# Fitting a nanobody to a HicB-like antitoxin domain

A protein surface that mixes aromatic rings with acidic and basic side chains poses a double problem: a binder has to cover the rings without stranding the charges away from water. The target here, a bacterial HicB-like antitoxin domain-containing protein, presented such a surface across its strands and loops.

Target sequence: MLITFKLEKDGKKWHAFCPELEGCHTFGATKEEALKNLKDAVMLYMEDEIENQSMKAVITVVELHKKASHV

Starting nanobody: QVQLVETGGGLVQPGGSLRLSCAASGFDFSDSAYGWARQVPGKGLEWVSYILATGSTYYQDSVKGRFTISRDNAKSTVYLQMNSLKPEDTAVYYCATFYYDDDTGNVFISWGQGTQVTVSS

Folding the sequences together gives this model.
Amino acid sequence: MLITFKLEKDGKKWHAFCPELEGCHTFGATKEEALKNLKDAVMLYMEDEIENQSMKAVITVVELHKKASHV
Amino acid sequence: QVQLVETGGGLVQPGGSLRLSCAASGFDFSDSAYGWARQVPGKGLEWVSYILATGSTYYQDSVKGRFTISRDNAKSTVYLQMNSLKPEDTAVYYCATFYYDDDTGNVFISWGQGTQVTVSS
């Protein structure tokens, strides 16, 4: 199963989220903290799937950058 | 102190609309992110929508196209416009903020007290 973690800076904090799992949004003071919080949230979300189907996940991390709105 | 006050809940018929407001004080409104979560009695919290300090927005799939989150930095207020309401939208709606604390270098979450939304004939 392929899971994407997206990461972006938001003011003095970081926002991390998983678009494949709705509701998985986390915040942290550093990149590492936000990603750790997201990993923990996703692991709880997948706990039932792991019990039922021996699922493995390949995690890809993508850092988002703010872009000009007309490009 | 950090304070969030939700208003705008009430009773509405299916297909109706409500606008929730979340008035914020005691922290840097413009640098903070906000979310709306909801709780049906006897169930856990579920996140509904987020708005970042950058203005980026995110929605759970079940509300996309019906709900719109927005913010007014001049009024230190976050809104949730809820259209095409369904009985399953019935819940207590909570505003939350994610803010950076300069004294500790940590990000915290703080919650309002909630406002009831009831969608029923």

All structures and binding outcomes were computed rather than measured. Residues are numbered sequentially along each chain, not by an antibody scheme.

At the start, the binder's CDR2 loop lay over the target's Glu8, Asp10, His15, Phe17, His25 and Phe27. CDR1 and CDR3 also met Phe27 and reached the target's Lys13 and Lys12, respectively. Each candidate was built on the incumbent, the best design so far, and its mutations were kept only if it took over.

## Candidate 1: Y58S and V107N

Predicted affinity following Y58S and V107N turned out far lower, and the complex could not be modelled reliably. The binder's Tyr58 had rested against the target's His15, Phe17 and His25, and its Val107 against Gly28 and Ala29. The polar replacements plausibly gave up packing at both patches.

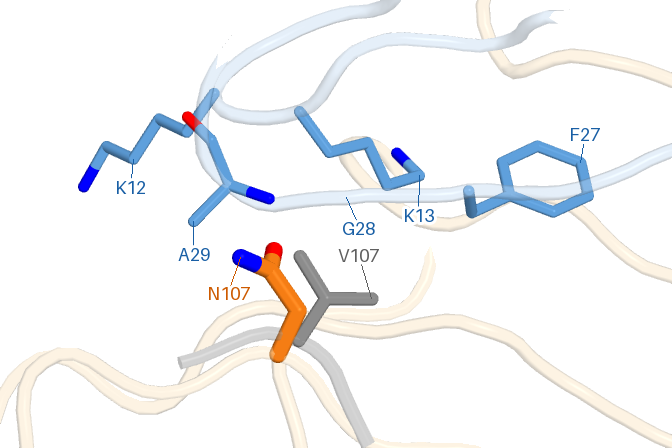
V107N overlaid on the earlier pose near target Gly28 and Ala29, with the old side chain gray, the new one orange and target residues blue. Here and below, any dashes link polar atoms that lie close in one sampled model; the text follows the consensus of the predictions, so the two can differ.

## Candidate 2: F98Y and D102N

F98Y with D102N was evaluated for binding, and the computed call was strongly unfavorable. In CDR3, Phe98 had touched target Phe27, and Asp102 had formed a salt bridge with target Lys12. Either the added hydroxyl or the lost charge could explain why no dependable arrangement emerged.

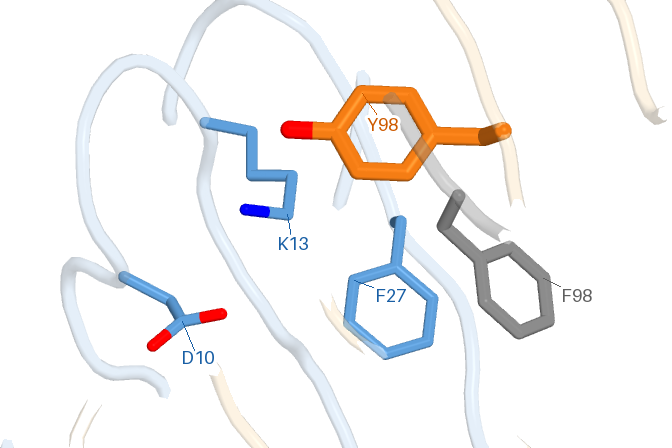
F98Y overlaid on the earlier pose near target Lys13 and Phe27.

## Candidate 3: T54Y and D102Q

The T54Y/D102Q variant's predicted engagement likely faded. CDR2's Thr54 had lain against target Asp10 with a backbone hydrogen bond, where tyrosine may have been too bulky. Glutamine also removed the charge facing target Lys12, though the new contacts remained uncertain.

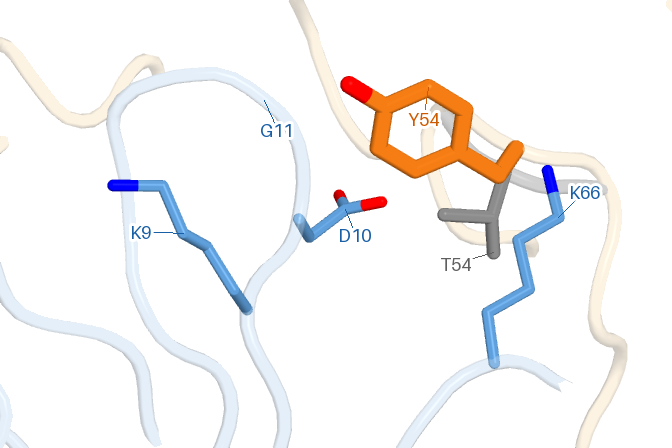
T54Y overlaid on the earlier pose near target Asp10 and Lys66.

## Candidate 4: Y100F and D102E

The Y100F/D102E variant's modelled binding was far weaker than the incumbent's. CDR3's Tyr100 had leaned on the target's Lys12 and Ala29, beside the salt bridge from binder Asp102. Removing a hydroxyl and lengthening the acid left no trustworthy complex, suggesting that this loop needed precise geometry as well as charge.

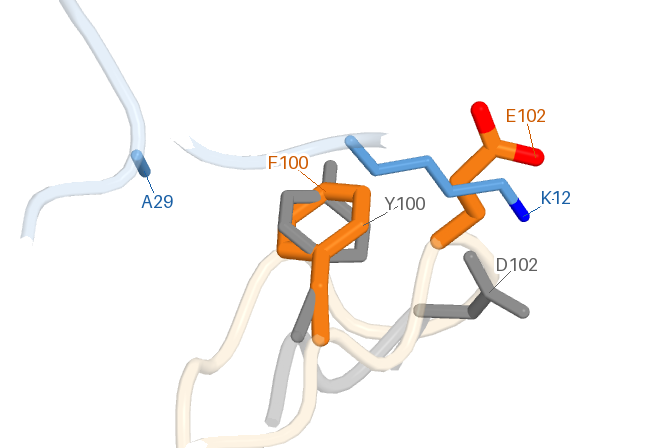
Y100F and D102E overlaid on the earlier pose near target Lys12 and Ala29.

## Candidate 5: S56R and Y58F

For predicted binding, S56R with Y58F was beneficial, and this candidate became the incumbent. In CDR2, Ser56 had made no lasting contact, whereas Arg56 lay along target Glu8 and formed a salt bridge with it. Binder Phe58 lost the tyrosine's hydrogen bond to Glu8 but kept its ring against the target's His15, Phe17 and His25. Elsewhere, binder Val107 gained contact with target Lys13.

In effect, the acid traded a neutral partner for a charged one. That probably helped, although neither mutation was tested alone.

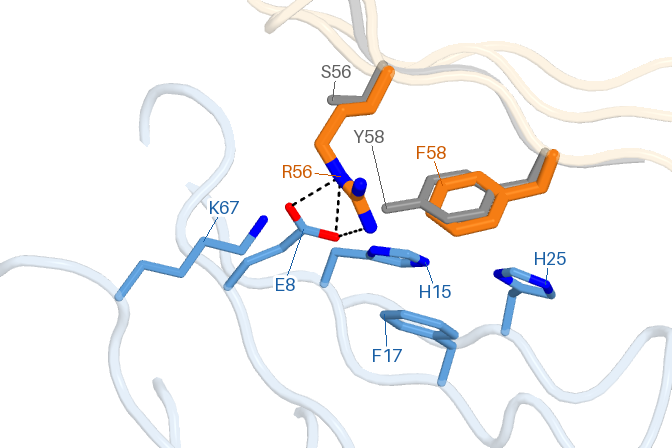
Y58F and S56R with target Glu8, His15, Phe17 and His25.

## Candidate 6: Y50Q and A53Y

Computed affinity after Y50Q and A53Y came out much lower, with no settled binding mode. In the incumbent's CDR2, Tyr50 had touched target His25, and Ala53 had made a backbone hydrogen bond to target Asp10. Glutamine offered less nonpolar surface, while the new ring may have crowded that bond.

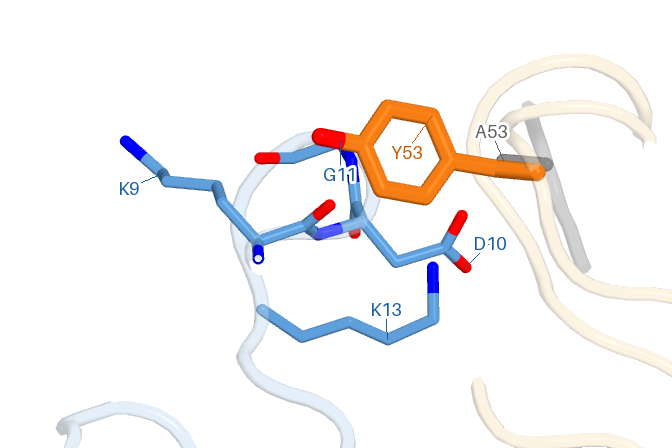
A53Y overlaid on the earlier pose near target Asp10 and Gly11.

## Candidate 7: F58D and F98Y

The binding prediction for F58D with F98Y was strongly unfavorable. Aspartate put a charge where binder Phe58 had covered the target's His15, Phe17 and His25, probably a poor exchange. The hydroxyl added near target Phe27 may also have mattered, and the model was too uncertain to show either effect.

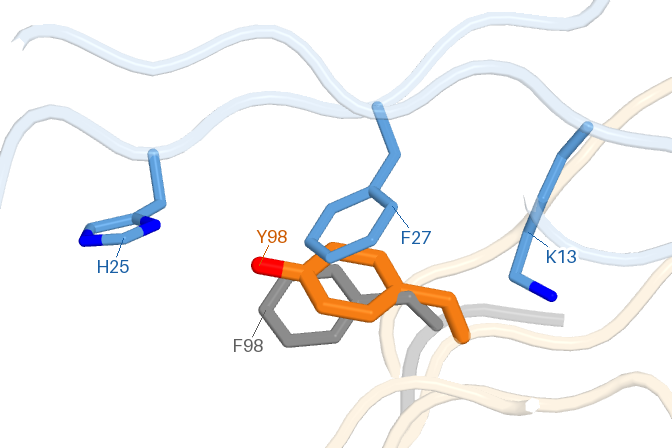
F98Y overlaid on the earlier pose near target His25 and Phe27.

## Candidate 8: A33Y and L52H

With A33Y and L52H, modelled engagement likely faded sharply, and the nanobody could not be placed reliably. CDR1's Ala33 had touched target Phe27, while CDR2's Leu52 had spanned the target's Glu8, Asp10, His15 and Phe27. Rigid, more polar rings may not have fitted these central positions.

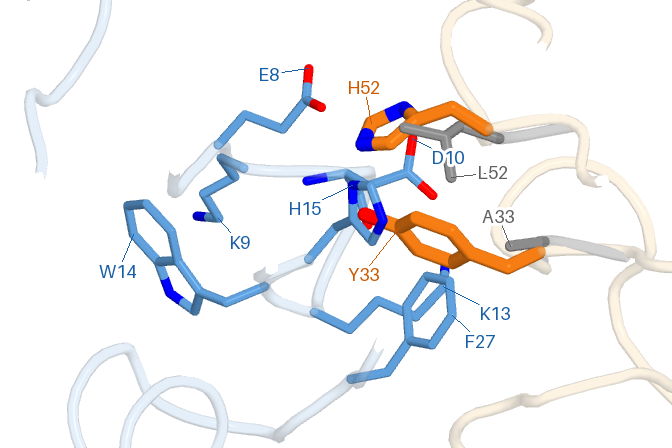
L52H and A33Y overlaid on the earlier pose near target Asp10, His15 and Phe27.

## Candidate 9: S32T and V107M

The S32T/V107M variant was predicted to bind far more weakly than the incumbent. Binder Ser32 had only grazed target Lys13, whereas Val107 had nestled against the target's Lys13, Gly28 and Ala29. Methionine may have been too long there, but no dependable structure was available to confirm it.

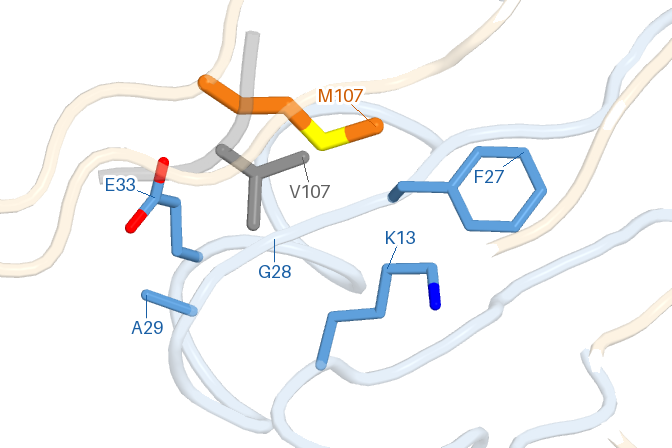
V107M overlaid on the earlier pose near target Lys13, Gly28 and Ala29.

## Candidate 10: Y50D and R56F

For computed binding, Y50D with R56F was highly detrimental and left the interface unresolved. Phenylalanine could not reproduce binder Arg56's salt bridge to target Glu8, and aspartate replaced the ring against target His25. Both made CDR2 more negative, which probably suited the target's nearby acids poorly.

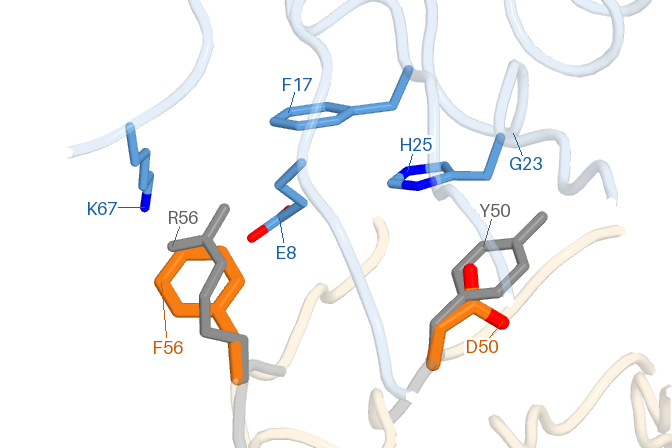
R56F and Y50D overlaid on the earlier pose near target Glu8 and His25.

## Candidate 11: D102N and G105H

Predicted affinity following D102N and G105H was far lower, with no convincing placement. Asparagine removed the charge paired with target Lys12. Binder Gly105 had merely brushed target Ala29, but replacing a glycine may have restricted the shape of CDR3.

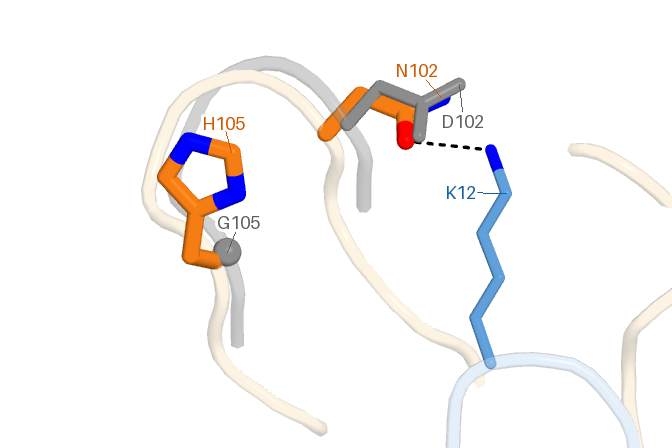
D102N and G105H with target Lys12.

## Candidate 12: A53S and F98V

A53S with F98V drew a strongly unfavorable binding prediction. Serine added a hydroxyl beside the backbone bond to target Asp10, and branched valine replaced the ring against target Phe27. The resulting complex was too uncertain to show which mattered.

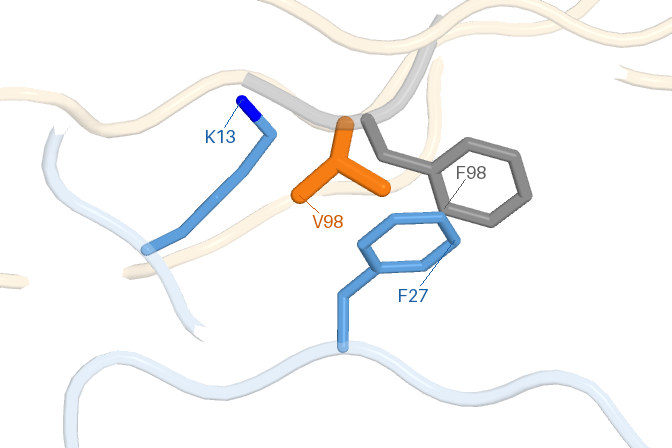
F98V overlaid on the earlier pose near target Lys13 and Phe27.

## Candidate 13: Y50L and F98D

The Y50L/F98D variant's predicted engagement likely intensified, and it became the incumbent. Where binder Tyr50 had touched only His25, Leu50 reached the target's His15, His25 and Phe27. Framework Trp47 gained contact with target Gly23 and His25, while binder Asp98 still lay against target Phe27.

The smaller leucine may have let the surfaces settle closer, though the credit belongs to the pair. In this setting, position 98 evidently did not need a ring.

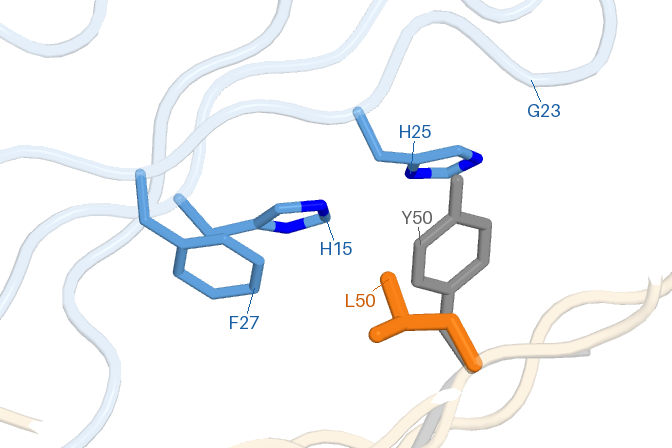
Y50L with target His15, Gly23, His25 and Phe27.

## Candidate 14: Y34L and N106K

The Y34L/N106K variant's modelled binding was stronger than the incumbent's, and both mutations were carried forward. Neither position 34 in CDR1 nor 106 in CDR3 contacted the target consistently, before or after. Binder Leu52 picked up contact with target Glu8, so an indirect adjustment of the loops was possible, but the contacts did not explain the gain.

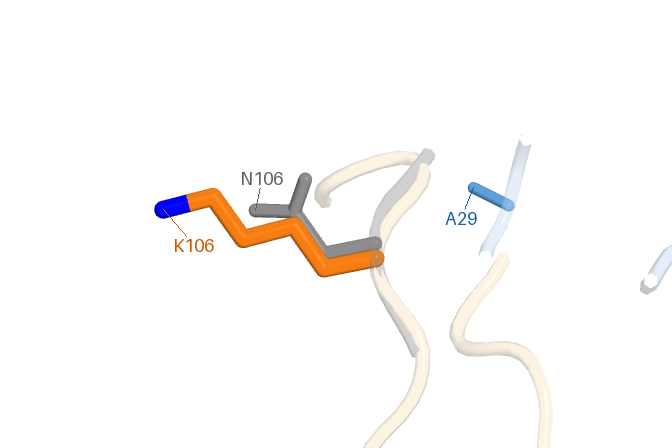
N106K with target Ala29.

## Candidate 15: Y100D and V107T

For predicted binding, Y100D with V107T was highly detrimental, and the nanobody shifted on the target. Binder Asp100 lost the tyrosine's contacts with target Lys12 and Ala29, while Thr107 met target Thr26 instead of Lys13, Gly28 and Ala29.

Binder Asp98 gained a backbone hydrogen bond to target Lys13, but Asp31 lost its own, and the salt bridge from Asp102 to target Lys12 broke. Nonpolar packing by CDR3 had probably held those polar pairs in register.

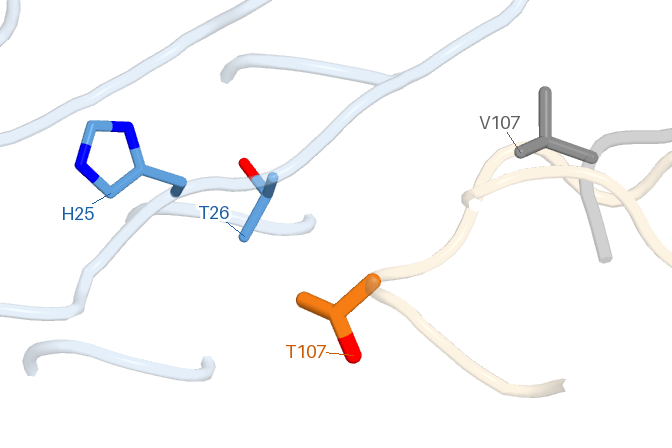
V107T near target His25 and Thr26, with the old binder overlaid on the new pose.

## Candidate 16: R56S and D98G

Computed affinity after R56S and D98G turned out far lower, and no reliable complex emerged. Serine gave up the arginine's reach and charge toward target Glu8. Glycine removed the side chain beside target Phe27 and may also have loosened CDR3.

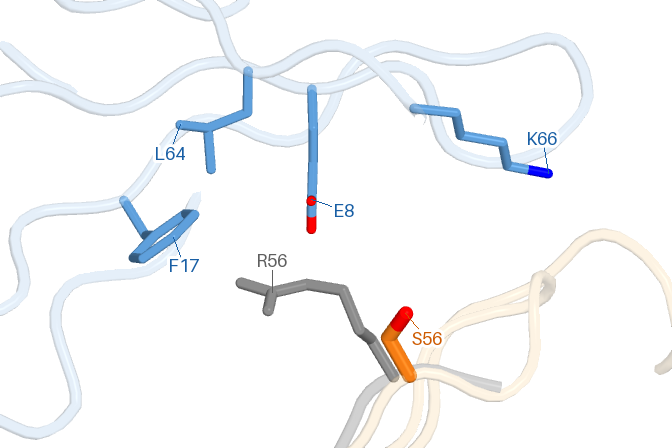
R56S with target Glu8, Phe17, Leu64 and Lys66.

## Candidate 17: S32E and L52P

S32E with L52P was evaluated, and the predicted effect on binding was strongly unfavorable. Binder Glu32 formed a salt bridge with target Lys13, but Pro52 only skimmed the target's Asp10 and His15, giving up leucine's contacts with Glu8 and Phe27.

Binder Thr54 gained contact with target Glu8, while Asp31 lost its packing against target Gly11 and Lys12 and its hydrogen bond to the Lys12 backbone. The new ion pair apparently could not repay these losses.

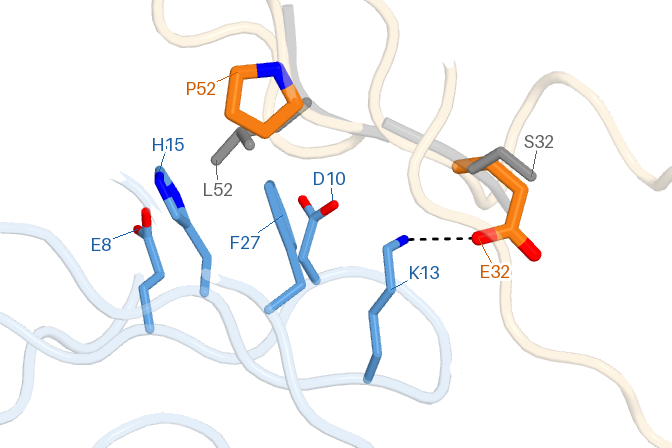
L52P and S32E with target Glu8, Asp10, Lys13, His15 and Phe27.

## Candidate 18: A33K and G105K

With A33K and G105K, modelled engagement likely faded steeply, leaving the binding mode undefined. A long, charged lysine probably fitted poorly where binder Ala33 had met target Phe27. The other lysine, near target Ala29, may have disturbed CDR3.

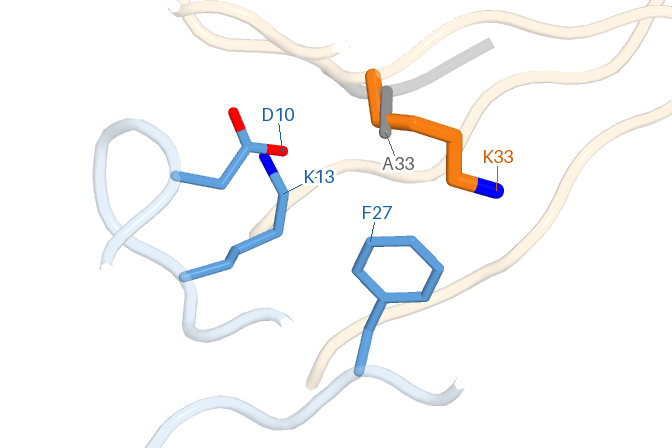
A33K with target Asp10, Lys13 and Phe27.

## Candidate 19: A33K and L50D

The A33K/L50D variant's predicted binding was far weaker than the incumbent's. The binder's Ala33 and Leu50 had both touched target Phe27, with the leucine also covering His15 and His25. No credible complex emerged, consistent with the cost of burying charges against these rings.

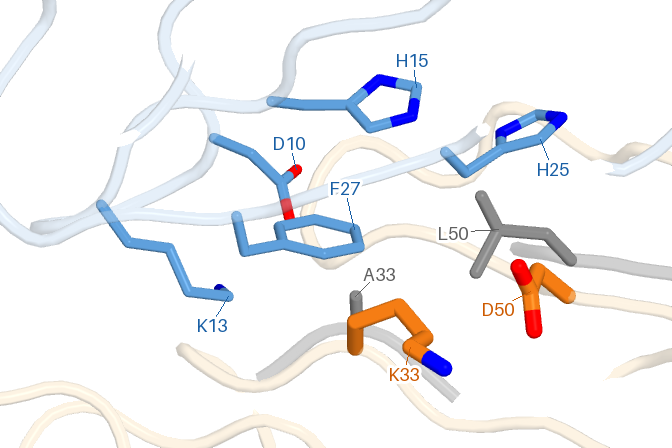
L50D and A33K with target His15, His25 and Phe27.

## The final design

Candidate 14 was the best overall, carrying Y34L, Y50L, S56R, Y58F, F98D and N106K. Its predicted binding was far better than the starting nanobody's, although its interface was modelled with only moderate confidence.

Final sequence: QVQLVETGGGLVQPGGSLRLSCAASGFDFSDSALGWARQVPGKGLEWVSLILATGRTFYQDSVKGRFTISRDNAKSTVYLQMNSLKPEDTAVYYCATDYYDDDTGKVFISWGQGTQVTVSS

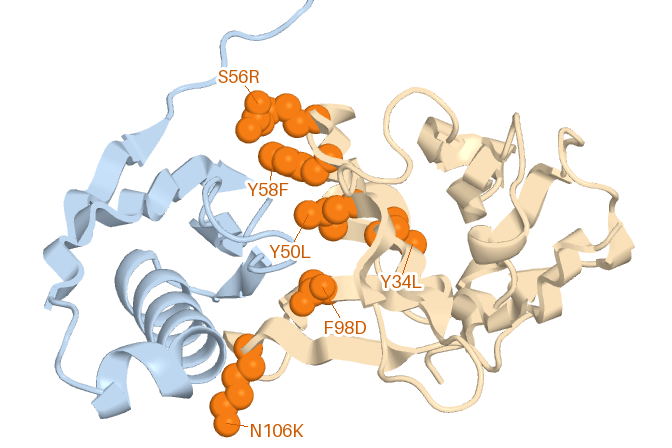
The final complex, with the target pale blue, the binder pale orange and side chains that differ from the start as orange spheres.

## What this target wants from a binder

The predictions favored nonpolar cover for the target's His15, Phe17, His25 and Phe27: a small alanine at binder position 33, leucines at 50 and 52, an aromatic ring at 58, and framework Trp47 alongside. Around that core, they favored binder Arg56 paired with target Glu8, Asp102 paired with target Lys12, and backbone hydrogen bonds from positions 53 and 54 to target Asp10 and from 31 to target Lys13. CDR3 fared best with Tyr100 and Val107 against target Ala29, and accepted aspartate at 98 together with Leu50.

They disfavored designs with bulk or charge at 33, glutamine or aspartate at 50, histidine or proline at 52, loss of Arg56 or the ring at 58, or any tested replacement at 100, 102 or 107. Because every mutation came in a pair, these preferences remain inferences about individual positions.